Researcher: The target is a RES family NAD+ phosphorylase from Gammaproteobacteria.

Target sequence: MAAFTHLGFGSRFANQEFGVYYAGDSLEAAVAETVFHKERELAAAGEASIELTMRAYTGKVALALHDIRGPEFRRYHVPDPDSYGESQAFAAQWRSKGANGFLYRSVRHPGGECIAAFKPKAVTIPVQGPHLKYFWDGDKQRITHWAEIGEAHQL

Starting minibinder: QNNMRAVVLAPENEEEEKEFKKMQELMKEAQKLEDELEDDDDDDEEIERELKKVLKQLQKLQNRLLPF

A model of the two together, with the target as the first chain:
Amino acid sequence: MAAFTHLGFGSRFANQEFGVYYAGDSLEAAVAETVFHKERELAAAGEASIELTMRAYTGKVALALHDIRGPEFRRYHVPDPDSYGESQAFAAQWRSKGANGFLYRSVRHPGGECIAAFKPKAVTIPVQGPHLKYFWDGDKQRITHWAEIGEAHQL
Amino acid sequence: QNNMRAVVLAPENEEEEKEFKKMQELMKEAQKLEDELEDDDDDDEEIERELKKVLKQLQKLQNRLLPF
């Protein structure tokens, strides 16, 4: 723990003082985004190779979001979580003005899109979706692939 | 309304179905209270207190969602 900063802890658009509901526009975008953070966690823990079982949940965007996908907002799409300070401050300003949330580019899945909802009404109630596995290779320190898996069948 | 999907992911565990149903209930309650804030200015302080309470409970369940 070499540095202490409250802005370095939290998510892209919040310093843990209010909740933000993040989602991808596709399963692939959500996987890529969550794989990135899971890799950092597993690498820091020195985890040996392991399979991780996940569940997807799907809703829909229900209110208009502020579109920040344009190049003028590139500084709020930084790849390094330790550098989220500017995007967190930007989001706090928009949230205080009553914004419903952001539509932004998926940093981990180029071409994909993400949302950050600031209000419960900005998204519908999600429904439970497929089971997935992430395959962590402890030697490569990567999640090398993922798979959608079927329902378990009882004998 | 926007038709954009909103896909999230969580680790699977043995309490998942129960936690998911509770999350759905809290989201519904939060949305209802948020609607009440938009439609009724006279009771905003009480509704805001209830909404904050619900959001704290919801946040505990949503902390199981994987970060983006």
């Amino acid at each position: 723990m070499a540095a202490f900063t409250h802005l370095g802890f939290g998510s892209r658009f919040a310093n843990q003082e209010f909740g933000v509901y993040y989602a991808g526009d596709s399963l692939e975008a959500a996987v890529a985004e969550t794989v990135f953070h899971k890799e950092r966690e597993l690498a820091a823990a020195g985890e040996a190779s392991i399979e991780l079982t996940m569940r997807a949940y799907t809703g829909k965007v229900a209110l208009a979001l502020h579109d920040i996908r344009g190049p003028e907002f590139r500084r709020y799409h930084v790849p390094d979580p330790d550098s989220y300070g500017e995007s967190q401050a930007f989001a706090a300003q928009w949230r205080s003005k009553g914004a419903n949330g952001f539509l932004y580019r998926s940093v981990r899945h180029p071409g994909g899109e993400c949302i950050a909802a600031f209000k419960p009404k900005a998204v519908t109630i999600p429904v439970q979706g497929p089971h997935l596995k992430y395959f962590w290779d402890g030697d490569k320190q990567r999640i090398t692939h993922w798979a959608e898996i079927g329902e378990a069948h009882q004998l | 309304q926007n038709n954009m999907r909103a896909v999230v992911l969580a680790p699977e565990n043995e309490e998942e179905e129960k936690e998911f149903k509770k999350m759905q209930e809290l989201m519904k309650e939060a949305q209802k209270l948020e609607d009440e804030l938009e439609d009724d200015d006279d009771d905003d302080e009480e509704i805001e207190r209830e909404l904050k309470k619900v959001l704290k409970q919801l946040q505990k369940l949503q902390n199981r969602l994987l970060p983006f």

Modeller: All structures and outcomes here are in silico predictions from a model of the interface, not measurements.

Researcher: The first mutant is F20->N. In the binder's first helix, F20 rests against the target's Y57 and P126. What happens?

Modeller: Predicted affinity falls sharply, so the starting design remains the incumbent. N20 only grazes Y57 and loses P126. A short polar amide is probably poor cover for these rings.

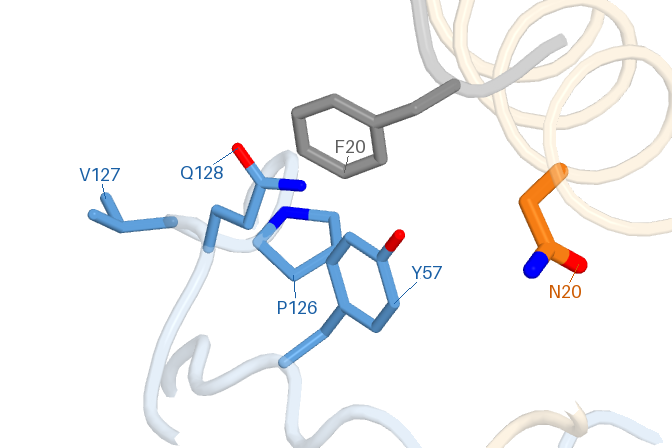
F20->N beside the target's Y57 and P126, with the old side chain gray, the new one orange and target residues blue. Each close-up shows one of several predicted models, with close polar atoms joined by dashes; the text counts only contacts that most of the models share.

Researcher: What about F68->E? The binder's last residue lies among the target's Y22, A23, G24, A30, E33, T34 and C114, and its backbone hydrogen-bonds to H37.

Modeller: Computed binding is about level, and the incumbent stays. E68 keeps Y22, forms a salt bridge with the target's R12 and hydrogen-bonds to Y104, though it sits near the like-charged E33. The new polar contacts may offset the lost ring.

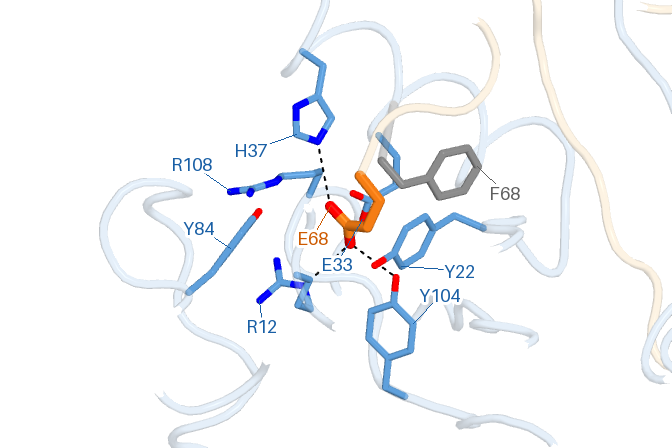
F68->E with the target's R12, Y22, E33 and Y104.

Researcher: Back at the binder's F20, which meets the target's Y57 and P126, how does F20->M do?

Modeller: The modelled interface improves, and this mutant becomes the incumbent. M20 holds Y57 without P126. Given the asparagine result, nonpolar contact with Y57 seems to be what counts, and a flexible chain may settle there more easily than a ring.

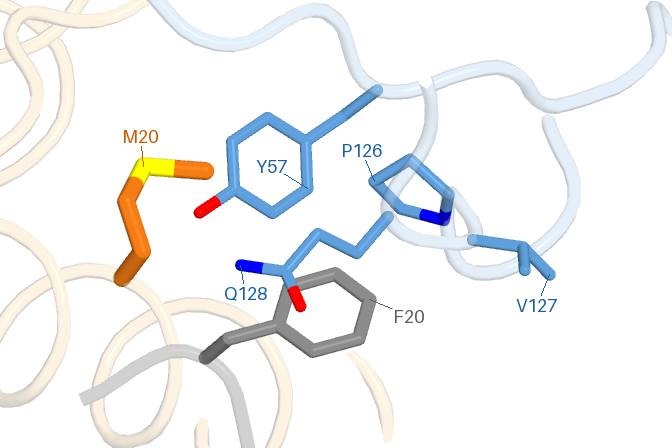
F20->M near the target's Y57 and P126.

Researcher: Next is E12->V, in the loop after the binder's strand. E12 pairs with the backbone of the target's T53, touches M54, forms a salt bridge with R55 and hydrogen-bonds to H131.

Modeller: It scores alongside the incumbent and is not kept. V12 retains the backbone bond and the same neighbours, so the side chain's polar bonds look dispensable.

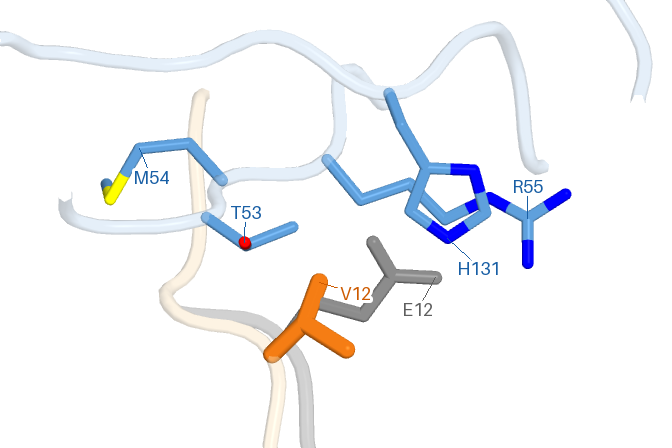
E12->V among the target's T53, M54, R55 and H131.

Researcher: And V7->I? This binder strand residue bonds to the backbone of the target's G24 and touches S26, L27 and A30.

Modeller: Predicted affinity hardly moves, leaving the incumbent in place. I7 keeps those contacts and adds the target's T58. There appears to be room for another methylene but little reward.

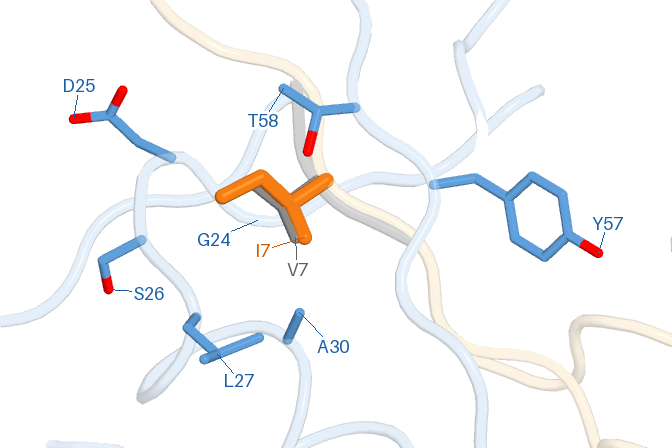
V7->I with the target's G24, S26, L27, A30 and T58.

Researcher: Take V8->W with F68->Y. The binder's V8 pairs with the backbone of the target's Y57 and touches Y21 and A23. F68 lies against the target's Y22, A23, A30, E33 and C114.

Modeller: Together they score far below the incumbent. W8 keeps the strand pairing, hydrogen-bonds to the target's Y21 and reaches P126, while Y68 occupies much the same site as F68. The contacts don't explain the drop. Tryptophan may crowd the strand, but neither mutation can be blamed alone.

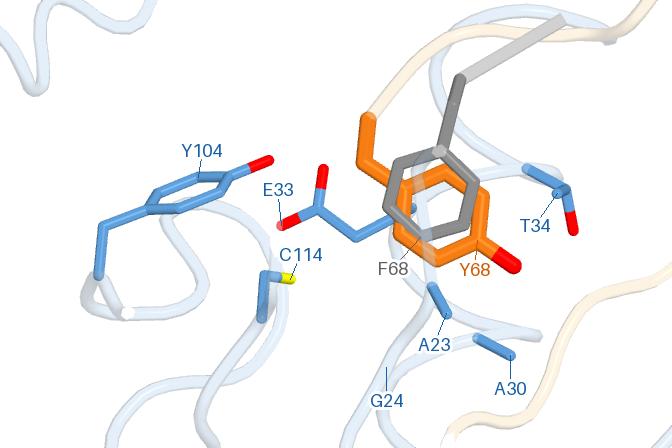
F68->Y among the target's A23, A30, E33, Y104 and C114.

Researcher: What does A6->D do? In the binder's strand, A6 pairs with the target's G59 and touches K60.

Modeller: The modelled interface is essentially unchanged, and the alanine stays. D6 preserves the pairing and adds hydrogen bonds to the target's backbone from G59 to V61. These may only repay the cost of taking a carboxylate out of water.

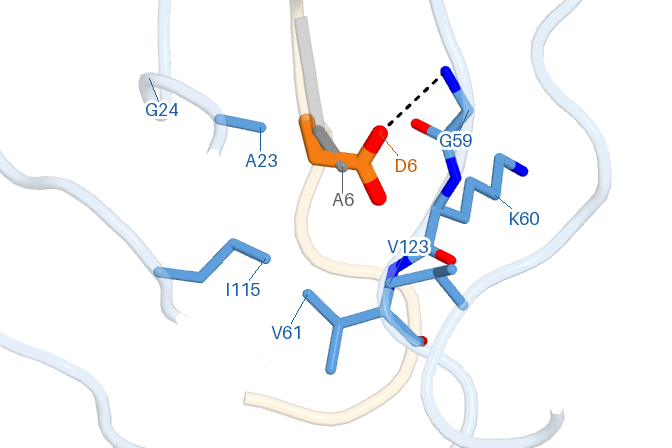
A6->D beside the target's G59, K60 and V61.

Researcher: How about F68->V, replacing the binder's ring next to the target's Y22, A23, A30, E33 and C114?

Modeller: That is predicted to weaken binding. V68 keeps Y22 and the backbone bond to the target's H37, and touches S11, but loses the rest. It seems to vacate the ring's site without the polar compensation glutamate finds.

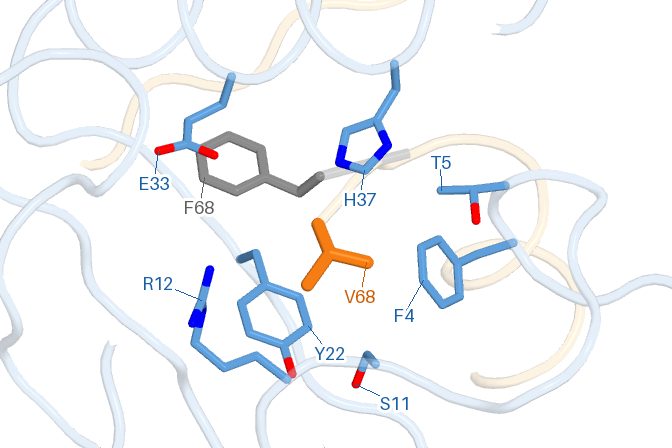
F68->V near the target's S11, Y22, E33 and H37.

Researcher: And F68->L, a longer aliphatic replacement for that same ring?

Modeller: Computed binding goes down here too, so F68 stays. Like valine, L68 meets the target's S11, Y22 and H37 and misses A23, A30 and C114. Hydrophobicity alone is apparently insufficient, and the flat shape of the ring may matter.

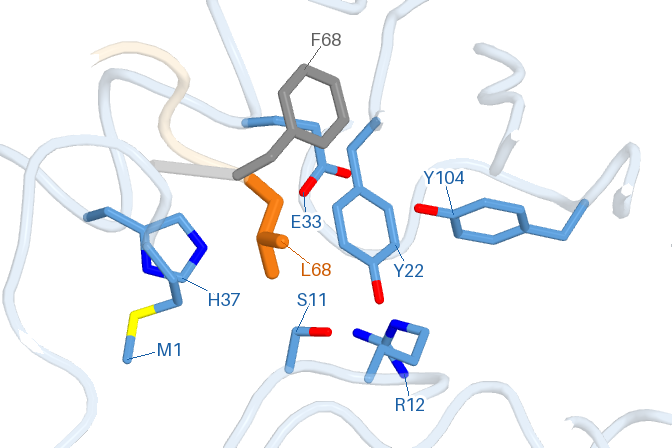
F68->L near the target's S11, Y22, E33 and H37.

Researcher: Consider A6->Y, at the binder position that meets the target's G59 and K60.

Modeller: It scores about level with the incumbent and is set aside. Y6 spreads across the target's Y21, A23, I115, V123 and P126, hydrogen-bonding to Y21 and the T124 backbone. The binder's V8 loses Y21, so the ring may partly be taking over a neighbour's contact.

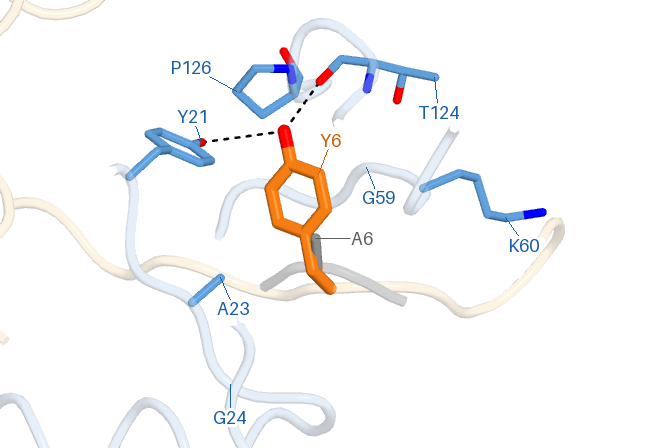
A6->Y with the target's Y21, A23, G59, T124 and P126.

Researcher: What about A6->E with A10->G? These binder alanines pair with the backbones of the target's G59 and R55, respectively, and A6 touches K60.

Modeller: The modelled interface deteriorates badly. Both backbone bonds survive, but E6 trades K60 for the target's A23, and the binder's M4 loses its pairing with the target's V61. Glycine may loosen the strand, or glutamate may fit poorly; this mutant cannot separate the two.

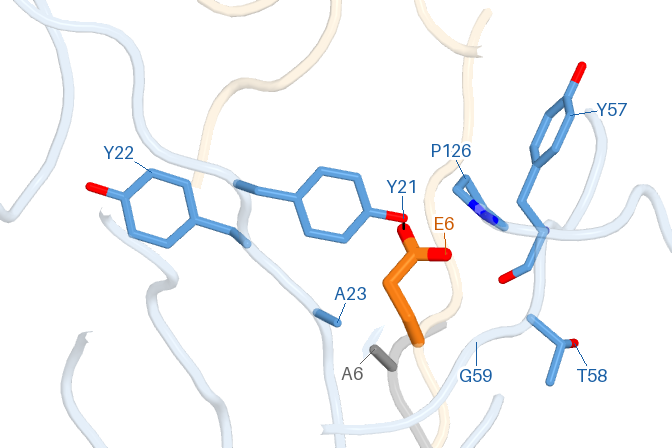
A6->E near the target's Y21, A23 and G59.

Researcher: Now P11->I. At the end of the binder's strand, P11 leans on the target's M54.

Modeller: Predicted affinity falls, and the proline stays. I11 still touches M54, but the binder's E12 stops resting against the target's H131, and its E17 loses a hydrogen bond to Q128. Proline's rigidity may help position what follows it.

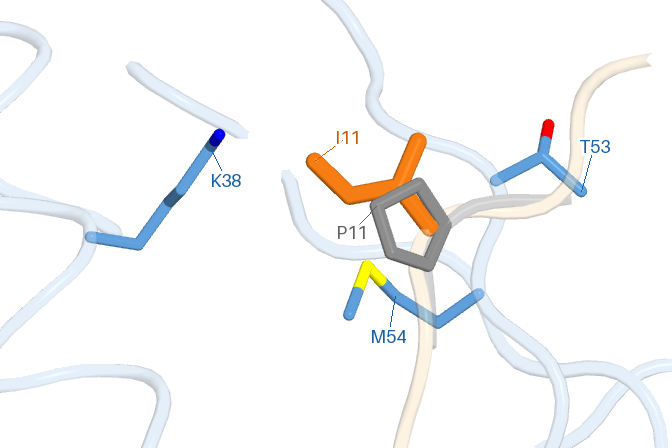
P11->I beside the target's T53 and M54.

Researcher: In the binder's second helix, L55 only brushes the target's P120. How does L55->Y fare?

Modeller: It scores below the incumbent. Y55 makes fuller contact with P120, so the contacts offer no explanation. The larger ring might disturb the fit between the binder's own helices.

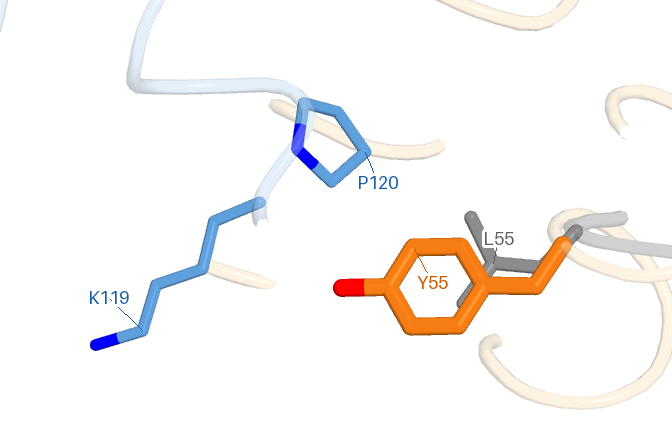
L55->Y near the target's K119 and P120.

Researcher: And V8->T alone? The binder's V8 sits against the target's Y21, A23 and Y57, pairing with the Y57 backbone.

Modeller: This is predicted to strengthen binding, and it joins M20 in the incumbent. T8 keeps Y21 and the pairing, and hydrogen-bonds to the backbone of the target's Y22. The binder's L9 also gains the target's L27 and M54. Threonine probably preserves valine's strand-friendly branched shape while offering a hydroxyl to a nearby backbone group.

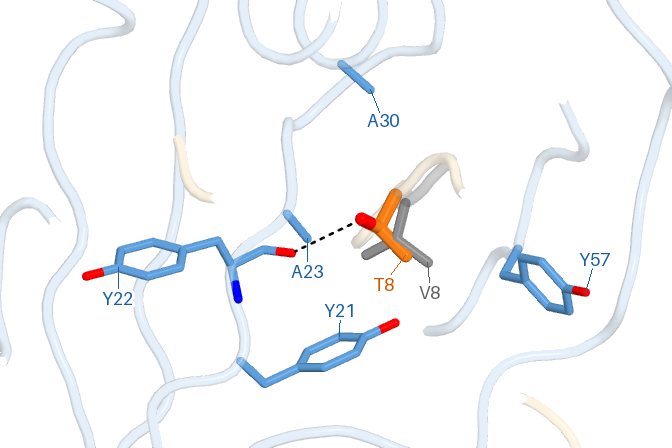
V8->T with the target's Y21, Y22, A23 and Y57.

Researcher: What of N63->H? In the binder's second helix, N63 has only glancing contact with the target's Q16 and F18.

Modeller: Computed binding goes down, so N63 stays. H63 merely skims the target's A3 and F4, while the binder's L9 loses the target's L27 and M54. A small shift of the whole binder may be responsible, though local contacts say little.

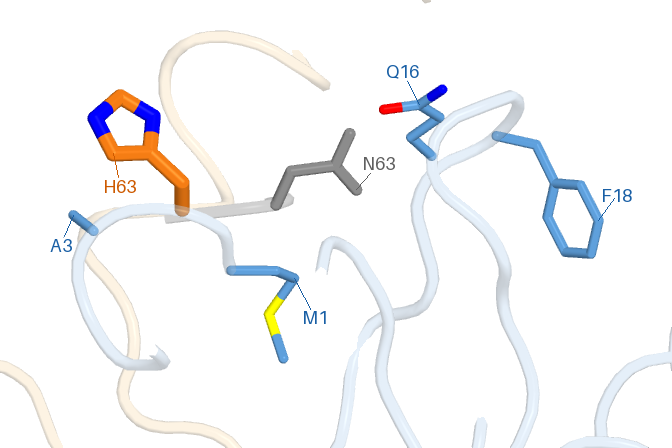
N63->H near the target's A3, Q16 and F18.

Researcher: Next, R5->N. This binder strand residue is in loose contact with the target's G24, D25 and G59.

Modeller: There is no clear change in predicted affinity, and the incumbent stands. N5 hydrogen-bonds to the target's K60. Neither side chain seems to carry much of the interface.

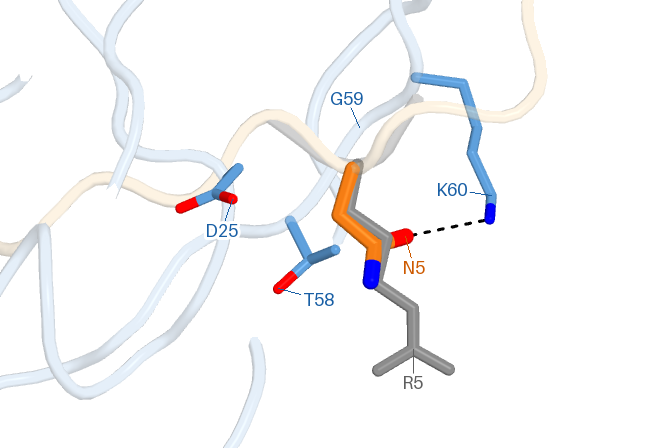
R5->N near the target's D25, G59 and K60.

Researcher: How about E38->W? From the binder's first helix, E38 forms a salt bridge with the target's K121.

Modeller: The modelled interface deteriorates, and E38 stays. W38 finds no lasting partner. The binder's D35 also loses its salt bridge to K121, although E34 gains one. That lysine seems to favor a cluster of acidic side chains, which tryptophan disrupts.

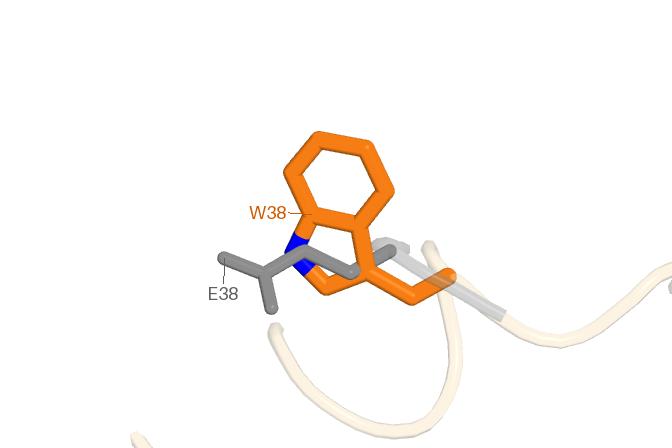
E38->W, with the old binder overlaid on the new pose and no target residue close enough to draw.

Researcher: Take E17->M with L66->D. In the binder's first helix, E17 hydrogen-bonds to the target's Q128, and in its tail, L66 touches the target's T34 and K38.

Modeller: Computed binding holds roughly steady, and neither is kept. M17 hardly reaches Q128. D66 touches the target's T34 and H37 and forms a salt bridge with K38, but lies near the like-charged E41. Gains and losses may cancel.

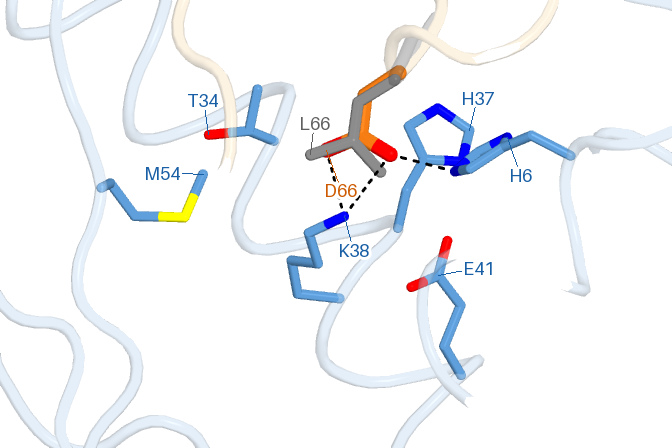
L66->D among the target's T34, H37, K38 and E41.

Researcher: What about Q59->H with Q62->Y, in the binder's second helix? Q59 touches the target's F18 and G19 and hydrogen-bonds to the Q16 backbone. Q62 touches G19 and V20, bonding to the V20 backbone.

Modeller: Predicted affinity rises, and the pair enters the incumbent. H59 keeps F18 and G19 and now bonds to the G19 backbone. Y62 loses its hydrogen bond but extends to the target's Y21. The binder's N63 and R64 gain the target's Q16 and F4, respectively, while T8 loses its bond to Y22. The rings may cover this loop better, though neither can be credited separately.

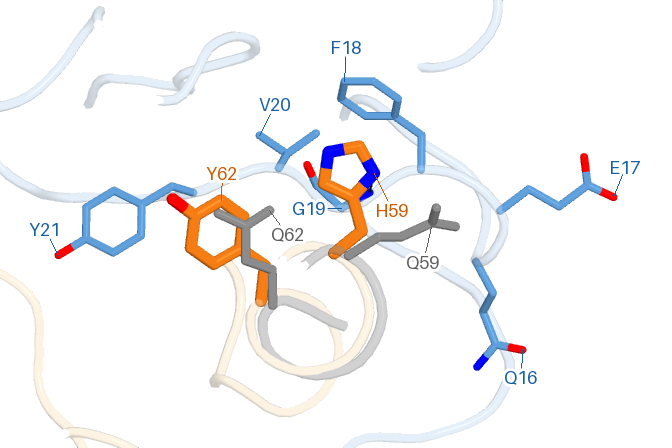
Q59->H and Q62->Y along the target's Q16 to Y21.

Researcher: Which design comes out best overall?

Modeller: The one carrying V8->T, F20->M, Q59->H and Q62->Y. It scores far above the start, with a confidently predicted interface.

Final sequence: QNNMRAVTLAPENEEEEKEMKKMQELMKEAQKLEDELEDDDDDDEEIERELKKVLKQLHKLYNRLLPF

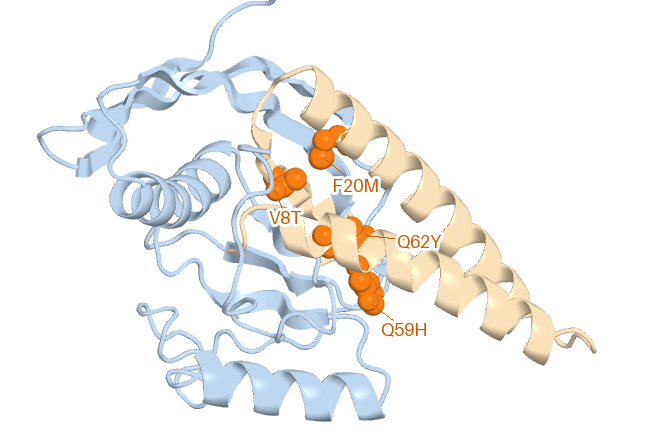
The final complex, with the target pale blue, the binder pale orange and the side chains that differ from the start as orange spheres.

Researcher: So what does this target want from a binder?

Modeller: The predictions favor a binder strand, roughly positions 3 to 12, paired with the target's backbone between T53 and V61 and at G24. Along it, M4, V7 and L9 supply nonpolar contacts, position 8 does best with a compact threonine, and proline beats isoleucine at 11. Positions 5, 6 and 12 tolerate the single substitutions tried without gaining from them.

On the binder's first helix, they favor flexible, nonpolar methionine at 20 against the target's Y57, and acidic residues at 35 and 38 facing K121. On the second, histidine at 59 together with tyrosine at 62 suits the target's F18 to Y21. At 68, phenylalanine fills the site between the target's Y22, A30 and C114, and glutamate does about as well, apparently through the target's R12 and Y104.

They argue against asparagine at binder position 20, valine or leucine at 68, and the larger rings tried at 38, 55 and 63. W8 with Y68, and E6 with G10, are disfavored as pairs. Extra contacts alone are a poor guide, since several mutants add them with no rise in predicted affinity.